# Tuning a minibinder against a haloacid dehalogenase

The target is a haloacid dehalogenase from Vagococcus vulneris, possibly one domain of the full protein.

Target sequence: MVKNTVIFDIDGVIINSEFIYRERRETFFKLNGVNITENFQNTLVGSNPEAMMENLFPNDEKKQSDMLTKYIRFIKTYYINYKKIINPDIYHVIDRLKNQYGMRIAIASAGTLQQIIYILQELSLYDSVDYFISGEEVAKTKPAPDIYLELLNRMDCLANDCIVVEDSEYGIKSAKTAGIDCLALQQSDALNINQTEADEIILSLNDIFDWLN

The site is mostly helical, with adjoining strand and loop residues, and mixes nonpolar, polar and charged side chains. Our 93-residue minibinder meets it with its second and third helices and the loop between them.

Starting binder: MTLEELTEEVKKLADKLDSAKLRKAVRAMQNPTKLNTLQIIQVLEYMVDIMEELAEESDDEDAEELEEMVEITEEFIEEYEEIYAEEEAAKNN

Predicted starting complex, target first:
Amino acid sequence: MVKNTVIFDIDGVIINSEFIYRERRETFFKLNGVNITENFQNTLVGSNPEAMMENLFPNDEKKQSDMLTKYIRFIKTYYINYKKIINPDIYHVIDRLKNQYGMRIAIASAGTLQQIIYILQELSLYDSVDYFISGEEVAKTKPAPDIYLELLNRMDCLANDCIVVEDSEYGIKSAKTAGIDCLALQQSDALNINQTEADEIILSLNDIFDWLN
Amino acid sequence: MTLEELTEEVKKLADKLDSAKLRKAVRAMQNPTKLNTLQIIQVLEYMVDIMEELAEESDDEDAEELEEMVEITEEFIEEYEEIYAEEEAAKNN
């Protein structure tokens, strides 16, 4: 089967973001008098802020909502230097995918459209990406397949013509439920991420080319 | 006025006011062919939010200019909302 499109997640794939996001969460909750553990942080990889608040404040919908509003406001103002956490292989890999393999590049991220565009601009990747979709554009977040199914529809692309590069259990389940071949970029053992549902676990983005052959 | 002309006018305001936040939002609209109709609406709404925030912080002259641009941008949002509704209706046929 000849592939014509590669779909990248941002977090854990283009940027090594989980440790910065842990620091951001810890900072927020400290400011709000809430102590969180490393085990709790491990449960959040690939998750969403709403689920986080439900776990922290079970049966207290008002506190969940109030804290979520504060958290969303906080993350909009939290500075991250994305150039320091970029996966540097991404530049060569995208160039080779486009210019040697003639493939289209797409982004599917749980982040907001504004965040996706901002990150791609900061990393000088915006002009290299042909399509992108935000989690806010679909009804159900990963692990539901909605984000990938909608992206396929927008690209007028068959699932069999695409591959997804993901890192998280939720993202891998999302891609596989959408019927798309999925490569999982190996993560730090400290994050304890289950990647076994992926079609292959790759050690670096460069390994995409071994799979395409 | 076209979307390209709107984008250039908002860019001029971003430069005049030295707003990095508005410059970055505008940059997304400088290549709108990458954005679908819904995404265009979302970026325009974000530009409105930034311009409204800037107007609250500005003197009367700059605030009036920003509020005028918000009005124009909101007209584009309405136009694109109609386009989006037509696109969604076509999918049901």

All structures and binding effects here are computed and would need experimental confirmation. Every swap changes the binder, and each design is made from, and compared with, the best design so far.

## Design 1

What does Lys34Val do in the loop?

Prediction: It is disfavored by the calculation, with no reliable pose. Lysine hydrogen-bonds to the target backbone at Tyr126, Asp127 and Val129 and forms a salt bridge with Asp127. Short, nonpolar valine can supply neither interaction, which probably explains the result.

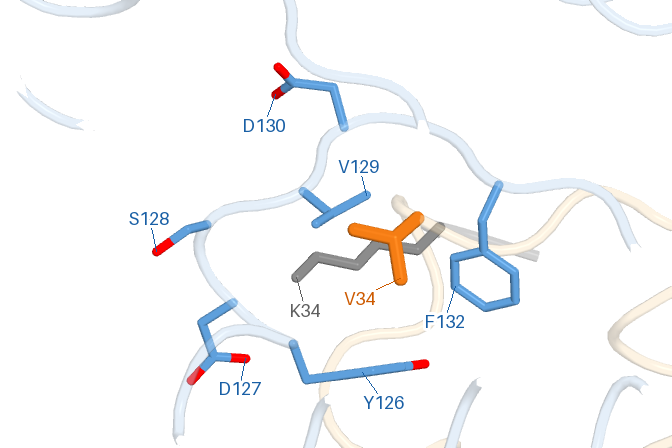
Lys34Val near target Tyr126, Asp127 and Val129, with the old side chain gray, the new one orange and target residues blue. Throughout, dashed lines are the polar contacts of just the one model drawn; only those that persist from model to model count as bonds in the text.

## Design 2

How does Ala28Tyr fare in helix 2?

Prediction: Binding is predicted to suffer, and the pose is uncertain. Alanine rests against target Ile117, where there may be too little room for a ring.

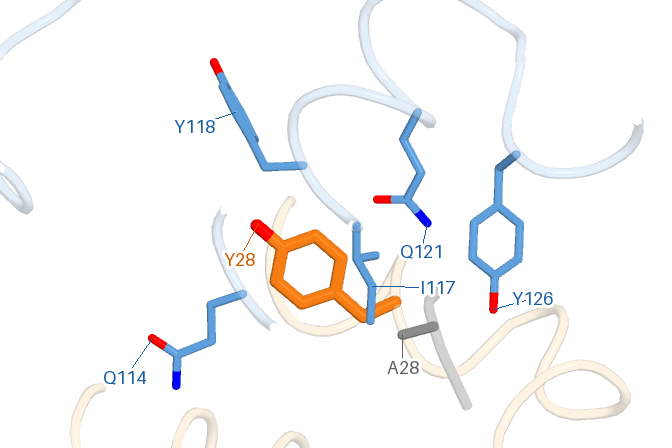
Ala28Tyr near target Ile117 and Tyr126.

## Design 3

What follows from Leu35Glu in the loop?

Prediction: Predicted affinity is lower, and no convincing pose emerges. Leucine lies against target Phe132, a nonpolar surface that probably suits a carboxylate poorly.

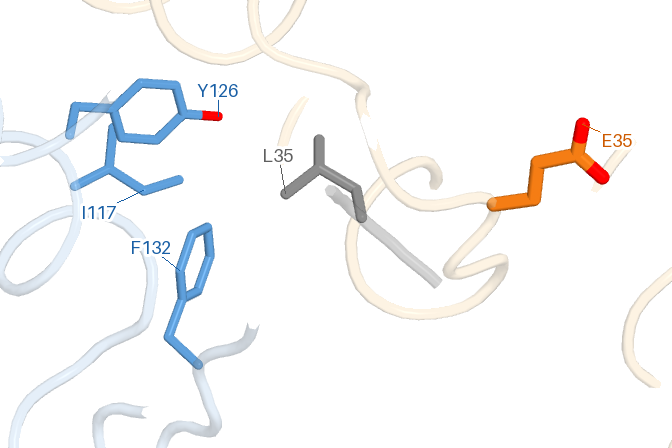
Leu35Glu laid onto the earlier pose, near target Phe132.

## Design 4

What happens with Gln39Leu in helix 3?

Prediction: The swap is expected to reduce affinity, leaving the pose in doubt. Glutamine touches target Leu113 and hydrogen-bonds to target Glu137 and the Phe132 backbone. Leucine is similar in size but cannot make those bonds.

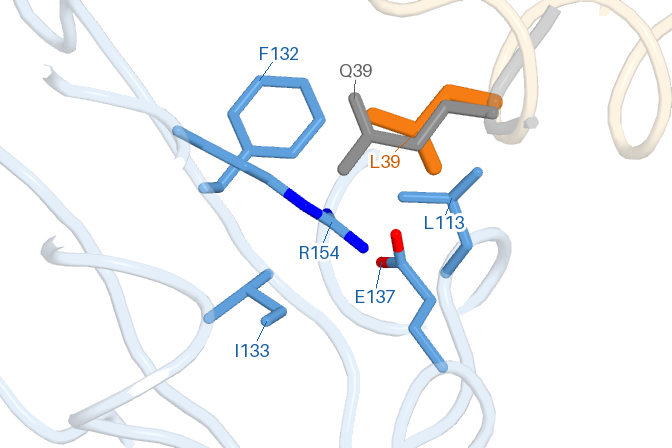
Gln39Leu laid onto the earlier pose, near target Phe132 and Glu137.

## Design 5

How do Lys34Arg + Tyr46Phe fare together?

Prediction: The pair is predicted to be tolerated, with no clear change. Arginine keeps the salt bridge to target Asp127 and the bonds to the Tyr126 and Val129 backbone. In helix 3, phenylalanine meets target Gln114 as tyrosine does. Neither swap is kept.

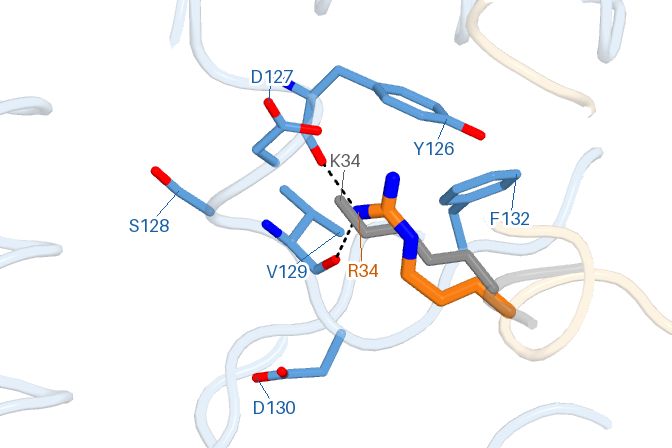
Lys34Arg near target Tyr126, Asp127 and Val129.

## Design 6

What about Leu35Ala + Asn36Gln, both in the loop?

Prediction: The calculation disfavors them and finds no dependable pose. Alanine offers target Phe132 less surface, while glutamine lengthens a side chain that touches target Arg154. Either could be responsible.

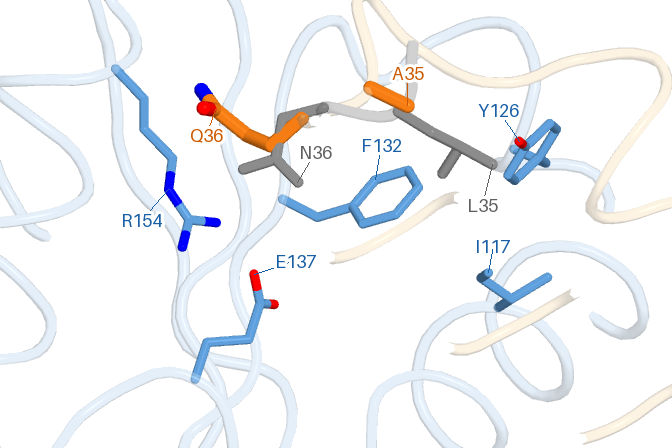
Leu35Ala + Asn36Gln laid onto the earlier pose, near target Phe132 and Arg154.

## Design 7

What does Gln42Leu do in helix 3?

Prediction: It is predicted to improve binding greatly, and this becomes the best design so far. Leucine keeps the contact with target Leu113, plausibly as a better nonpolar match, and also reaches target Glu137. Elsewhere, binder Arg27 gains hydrogen bonds to target Gln121, while binder Lys24 gains a backbone bond with target Gln114 and loses its salt bridge to Glu122.

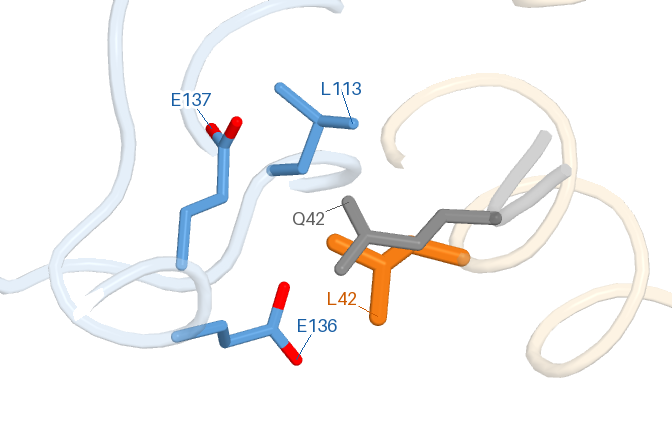
Gln42Leu near target Leu113, Glu136 and Glu137.

## Design 8

How does Lys24His fare in helix 2?

Prediction: Predicted affinity is about the same, so lysine stays. Histidine still touches target Tyr118 and hydrogen-bonds to target Gln121 and Glu122, but binder Arg27 loses its polar links to that pair. Gains and losses may cancel.

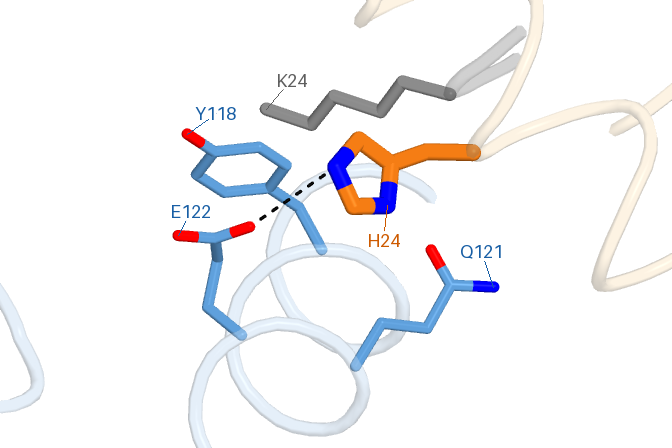
Lys24His near target Tyr118, Gln121 and Glu122, with the old binder laid onto the new pose.

## Design 9

What follows from Pro32Ile in the loop?

Prediction: It is predicted to impair binding. Neither residue touches the target consistently, yet binder Lys24 and Arg27 lose hydrogen bonds to target Gln114 and Gln121, respectively. Proline's rigid ring may help shape the loop.

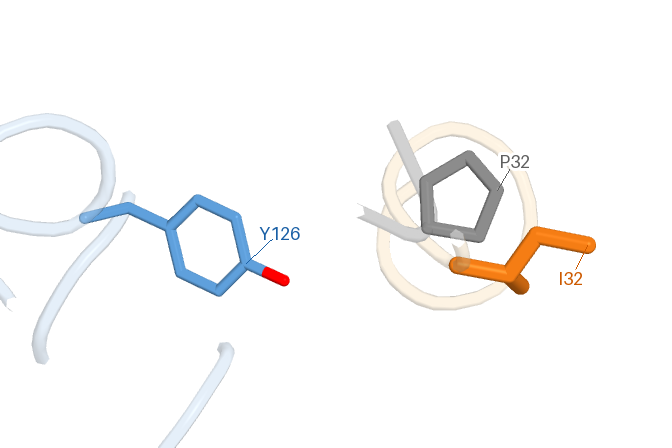
Pro32Ile near target Tyr126.

## Design 10

What happens with Leu35Phe?

Prediction: Predicted affinity is lower. The ring keeps the contact with target Phe132 and adds Ile117. Binder Lys24 regains its salt bridge to target Glu122, but helix 2 loses hydrogen bonds to target Gln114 and Gln121. The extra bulk may shift the binder.

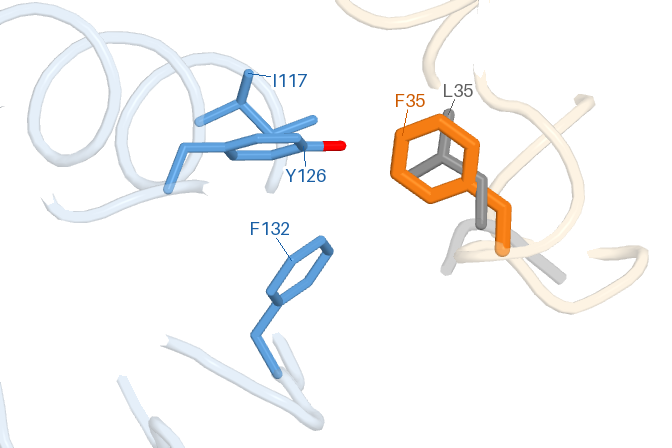
Leu35Phe near target Ile117 and Phe132.

## Design 11

How do Ala28Trp + Leu35Val fare?

Prediction: They are predicted to be severely damaging, with no trustworthy pose. Tryptophan may crowd target Ile117, and valine may fall short of target Phe132. Their effects cannot be separated.

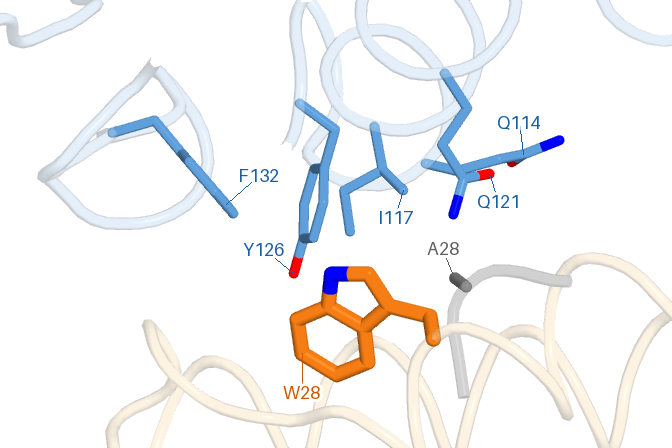
Ala28Trp near target Ile117 and Tyr126.

## Design 12

What does Gln39Arg do?

Prediction: It is expected to reduce affinity sharply, and the pose is unresolved. Arginine could in principle pair with target Glu137, but may be too long to reproduce glutamine's bonds to that residue and the Phe132 backbone.

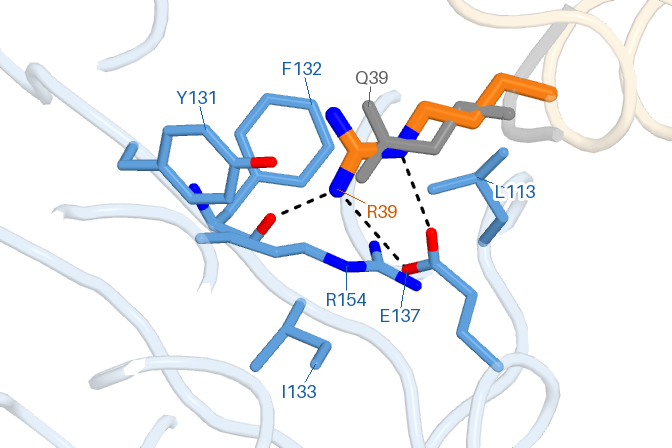
Gln39Arg near target Phe132, Glu137 and Arg154.

## Design 13

What about Lys21His in helix 2?

Prediction: The calculation favors it, making this the best design so far. Lysine only grazes target Thr77, whereas histidine settles against target Tyr118, plausibly a good partner for its ring. Binder Lys24 now touches target Gln121 and Glu122, although binder Arg27 loses its hydrogen bonds to Gln121.

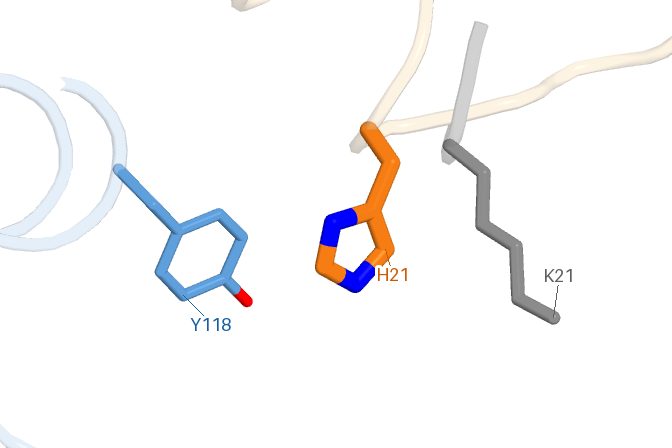
Lys21His near target Tyr118, with the old binder laid onto the new pose.

## Design 14

What follows from Gln39His + Tyr46Leu?

Prediction: Predicted affinity is far lower, with no reliable pose. Histidine may miss glutamine's bonds to target Phe132 and Glu137, and leucine removes the ring beside target Gln114. Either or both may matter.

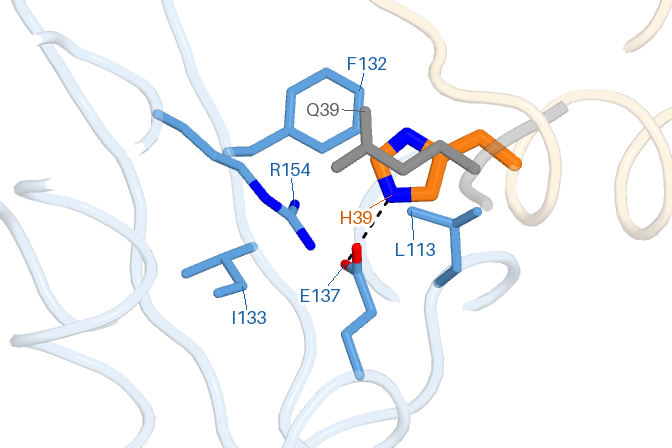
Gln39His near target Phe132 and Glu137.

## Design 15

How do Arg27Met + Tyr46Phe fare?

Prediction: The pair is predicted to impair binding. Methionine in helix 2 still touches target Gln121 but cannot form arginine's salt bridge to target Asp127, and binder His21 leaves target Tyr118. Phenylalanine stays against target Gln114. Its tolerance in Design 5 casts suspicion on Arg27Met, without isolating it.

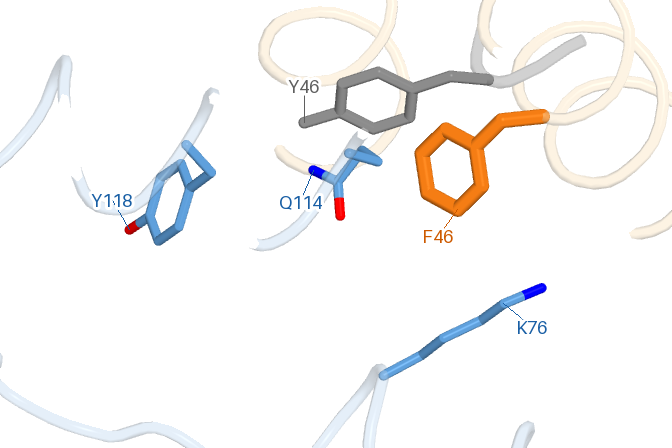
Tyr46Phe near target Lys76, Gln114 and Tyr118.

## Design 16

What happens with Ala28Leu + Leu35Met?

Prediction: The calculation disfavors this combination. Leucine reaches beyond target Ile117 to Gln114 and Tyr118, and methionine stays on target Phe132. Binder Arg27 gains polar contacts, but binder His21 leaves target Tyr118 and binder Lys24 leaves target Gln121. Added bulk may displace helix 2, though neither swap is tested alone.

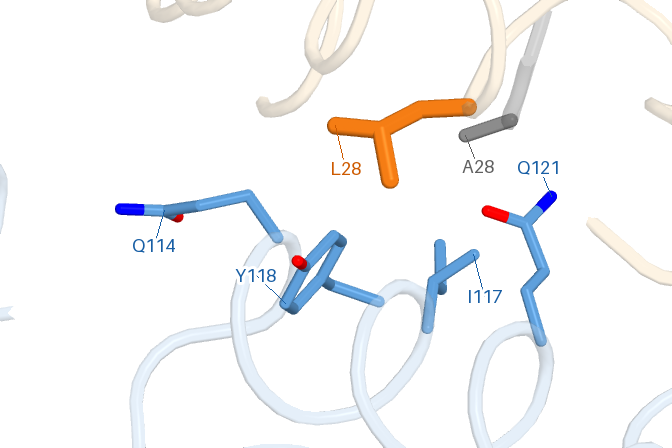
Ala28Leu near target Gln114, Ile117 and Tyr118, with the old binder laid onto the new pose.

## Design 17

What do Lys24His + Lys34Arg do together?

Prediction: They are expected to enhance affinity, and both are carried forward. Histidine replaces a salt bridge to target Glu122 with hydrogen bonds to Gln121 and Glu122. Arginine keeps the bonds to the target's Tyr126 and Val129 backbone but no longer touches Phe132. Each swap appeared earlier in a design with no predicted gain, so the benefit may depend on their pairing or on the swaps kept since.

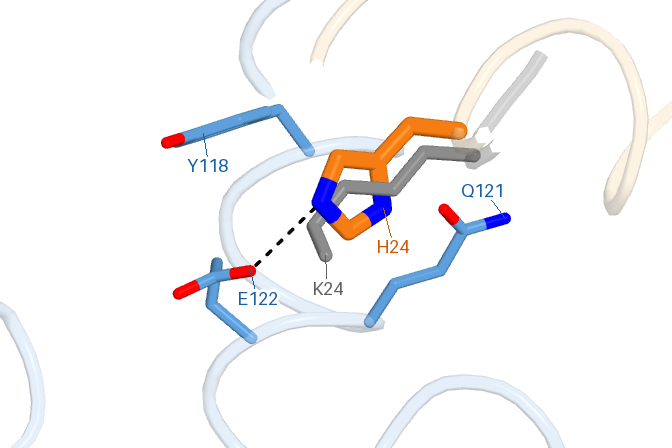
Lys24His near target Tyr118, Gln121 and Glu122.

## Design 18

How does Leu38Gln fare in helix 3?

Prediction: Predicted affinity is lower. Both side chains lie against target Glu137, so the contacts do not explain the difference.

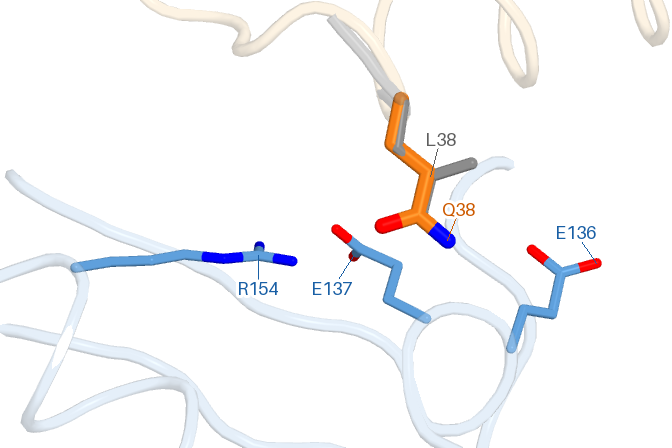
Leu38Gln near target Glu136, Glu137 and Arg154.

## The resulting binder

Design 17 is the best overall, carrying Lys21His + Lys24His + Lys34Arg + Gln42Leu. The calculation strongly favors it over the start and models its interface with confidence.

Final binder: MTLEELTEEVKKLADKLDSAHLRHAVRAMQNPTRLNTLQIILVLEYMVDIMEELAEESDDEDAEELEEMVEITEEFIEEYEEIYAEEEAAKNN

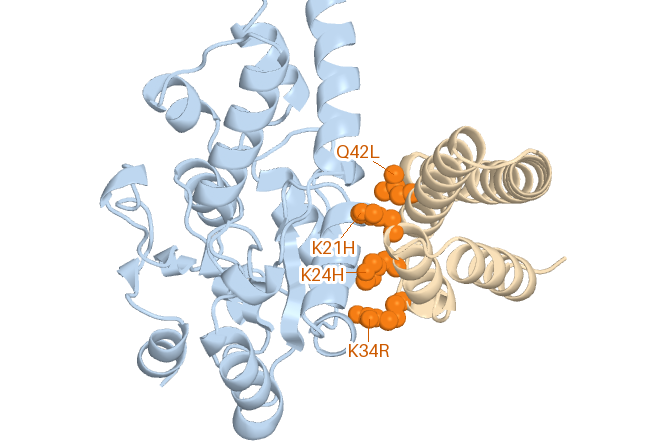
The final complex, with the target pale blue, the binder pale orange and side chains that differ from the start as orange spheres.

## What this target wants

In helix 3, the predictions favor nonpolar Leu42 against target Leu113, the source of the largest gain, and Leu38 against target Glu137. They favor Gln39, whose amide bonds to target Glu137 and the Phe132 backbone, over every replacement tried. Position 46 appears to accept tyrosine or phenylalanine beside target Gln114. Binder Glu53 forms a salt bridge with target Lys76 in the final model but is untested.

In helix 2, they favor His21 against target Tyr118, small Ala28 against target Ile117 and, tentatively, Arg27 beside target Gln121. His24, bonding to target Gln121 and Glu122, is favored in the company of His21 and Arg34.

In the loop, they favor Pro32, leucine at 35 against target Phe132, and a long, positive hydrogen-bond donor at 34 for the target backbone at Tyr126 and Val129.

The predictions argue against bulk at 28, a short nonpolar residue at 34, an acid or ring at 35, and replacing Gln39. Extra contacts at one position are no guarantee of a predicted gain, since others can be lost along the interface.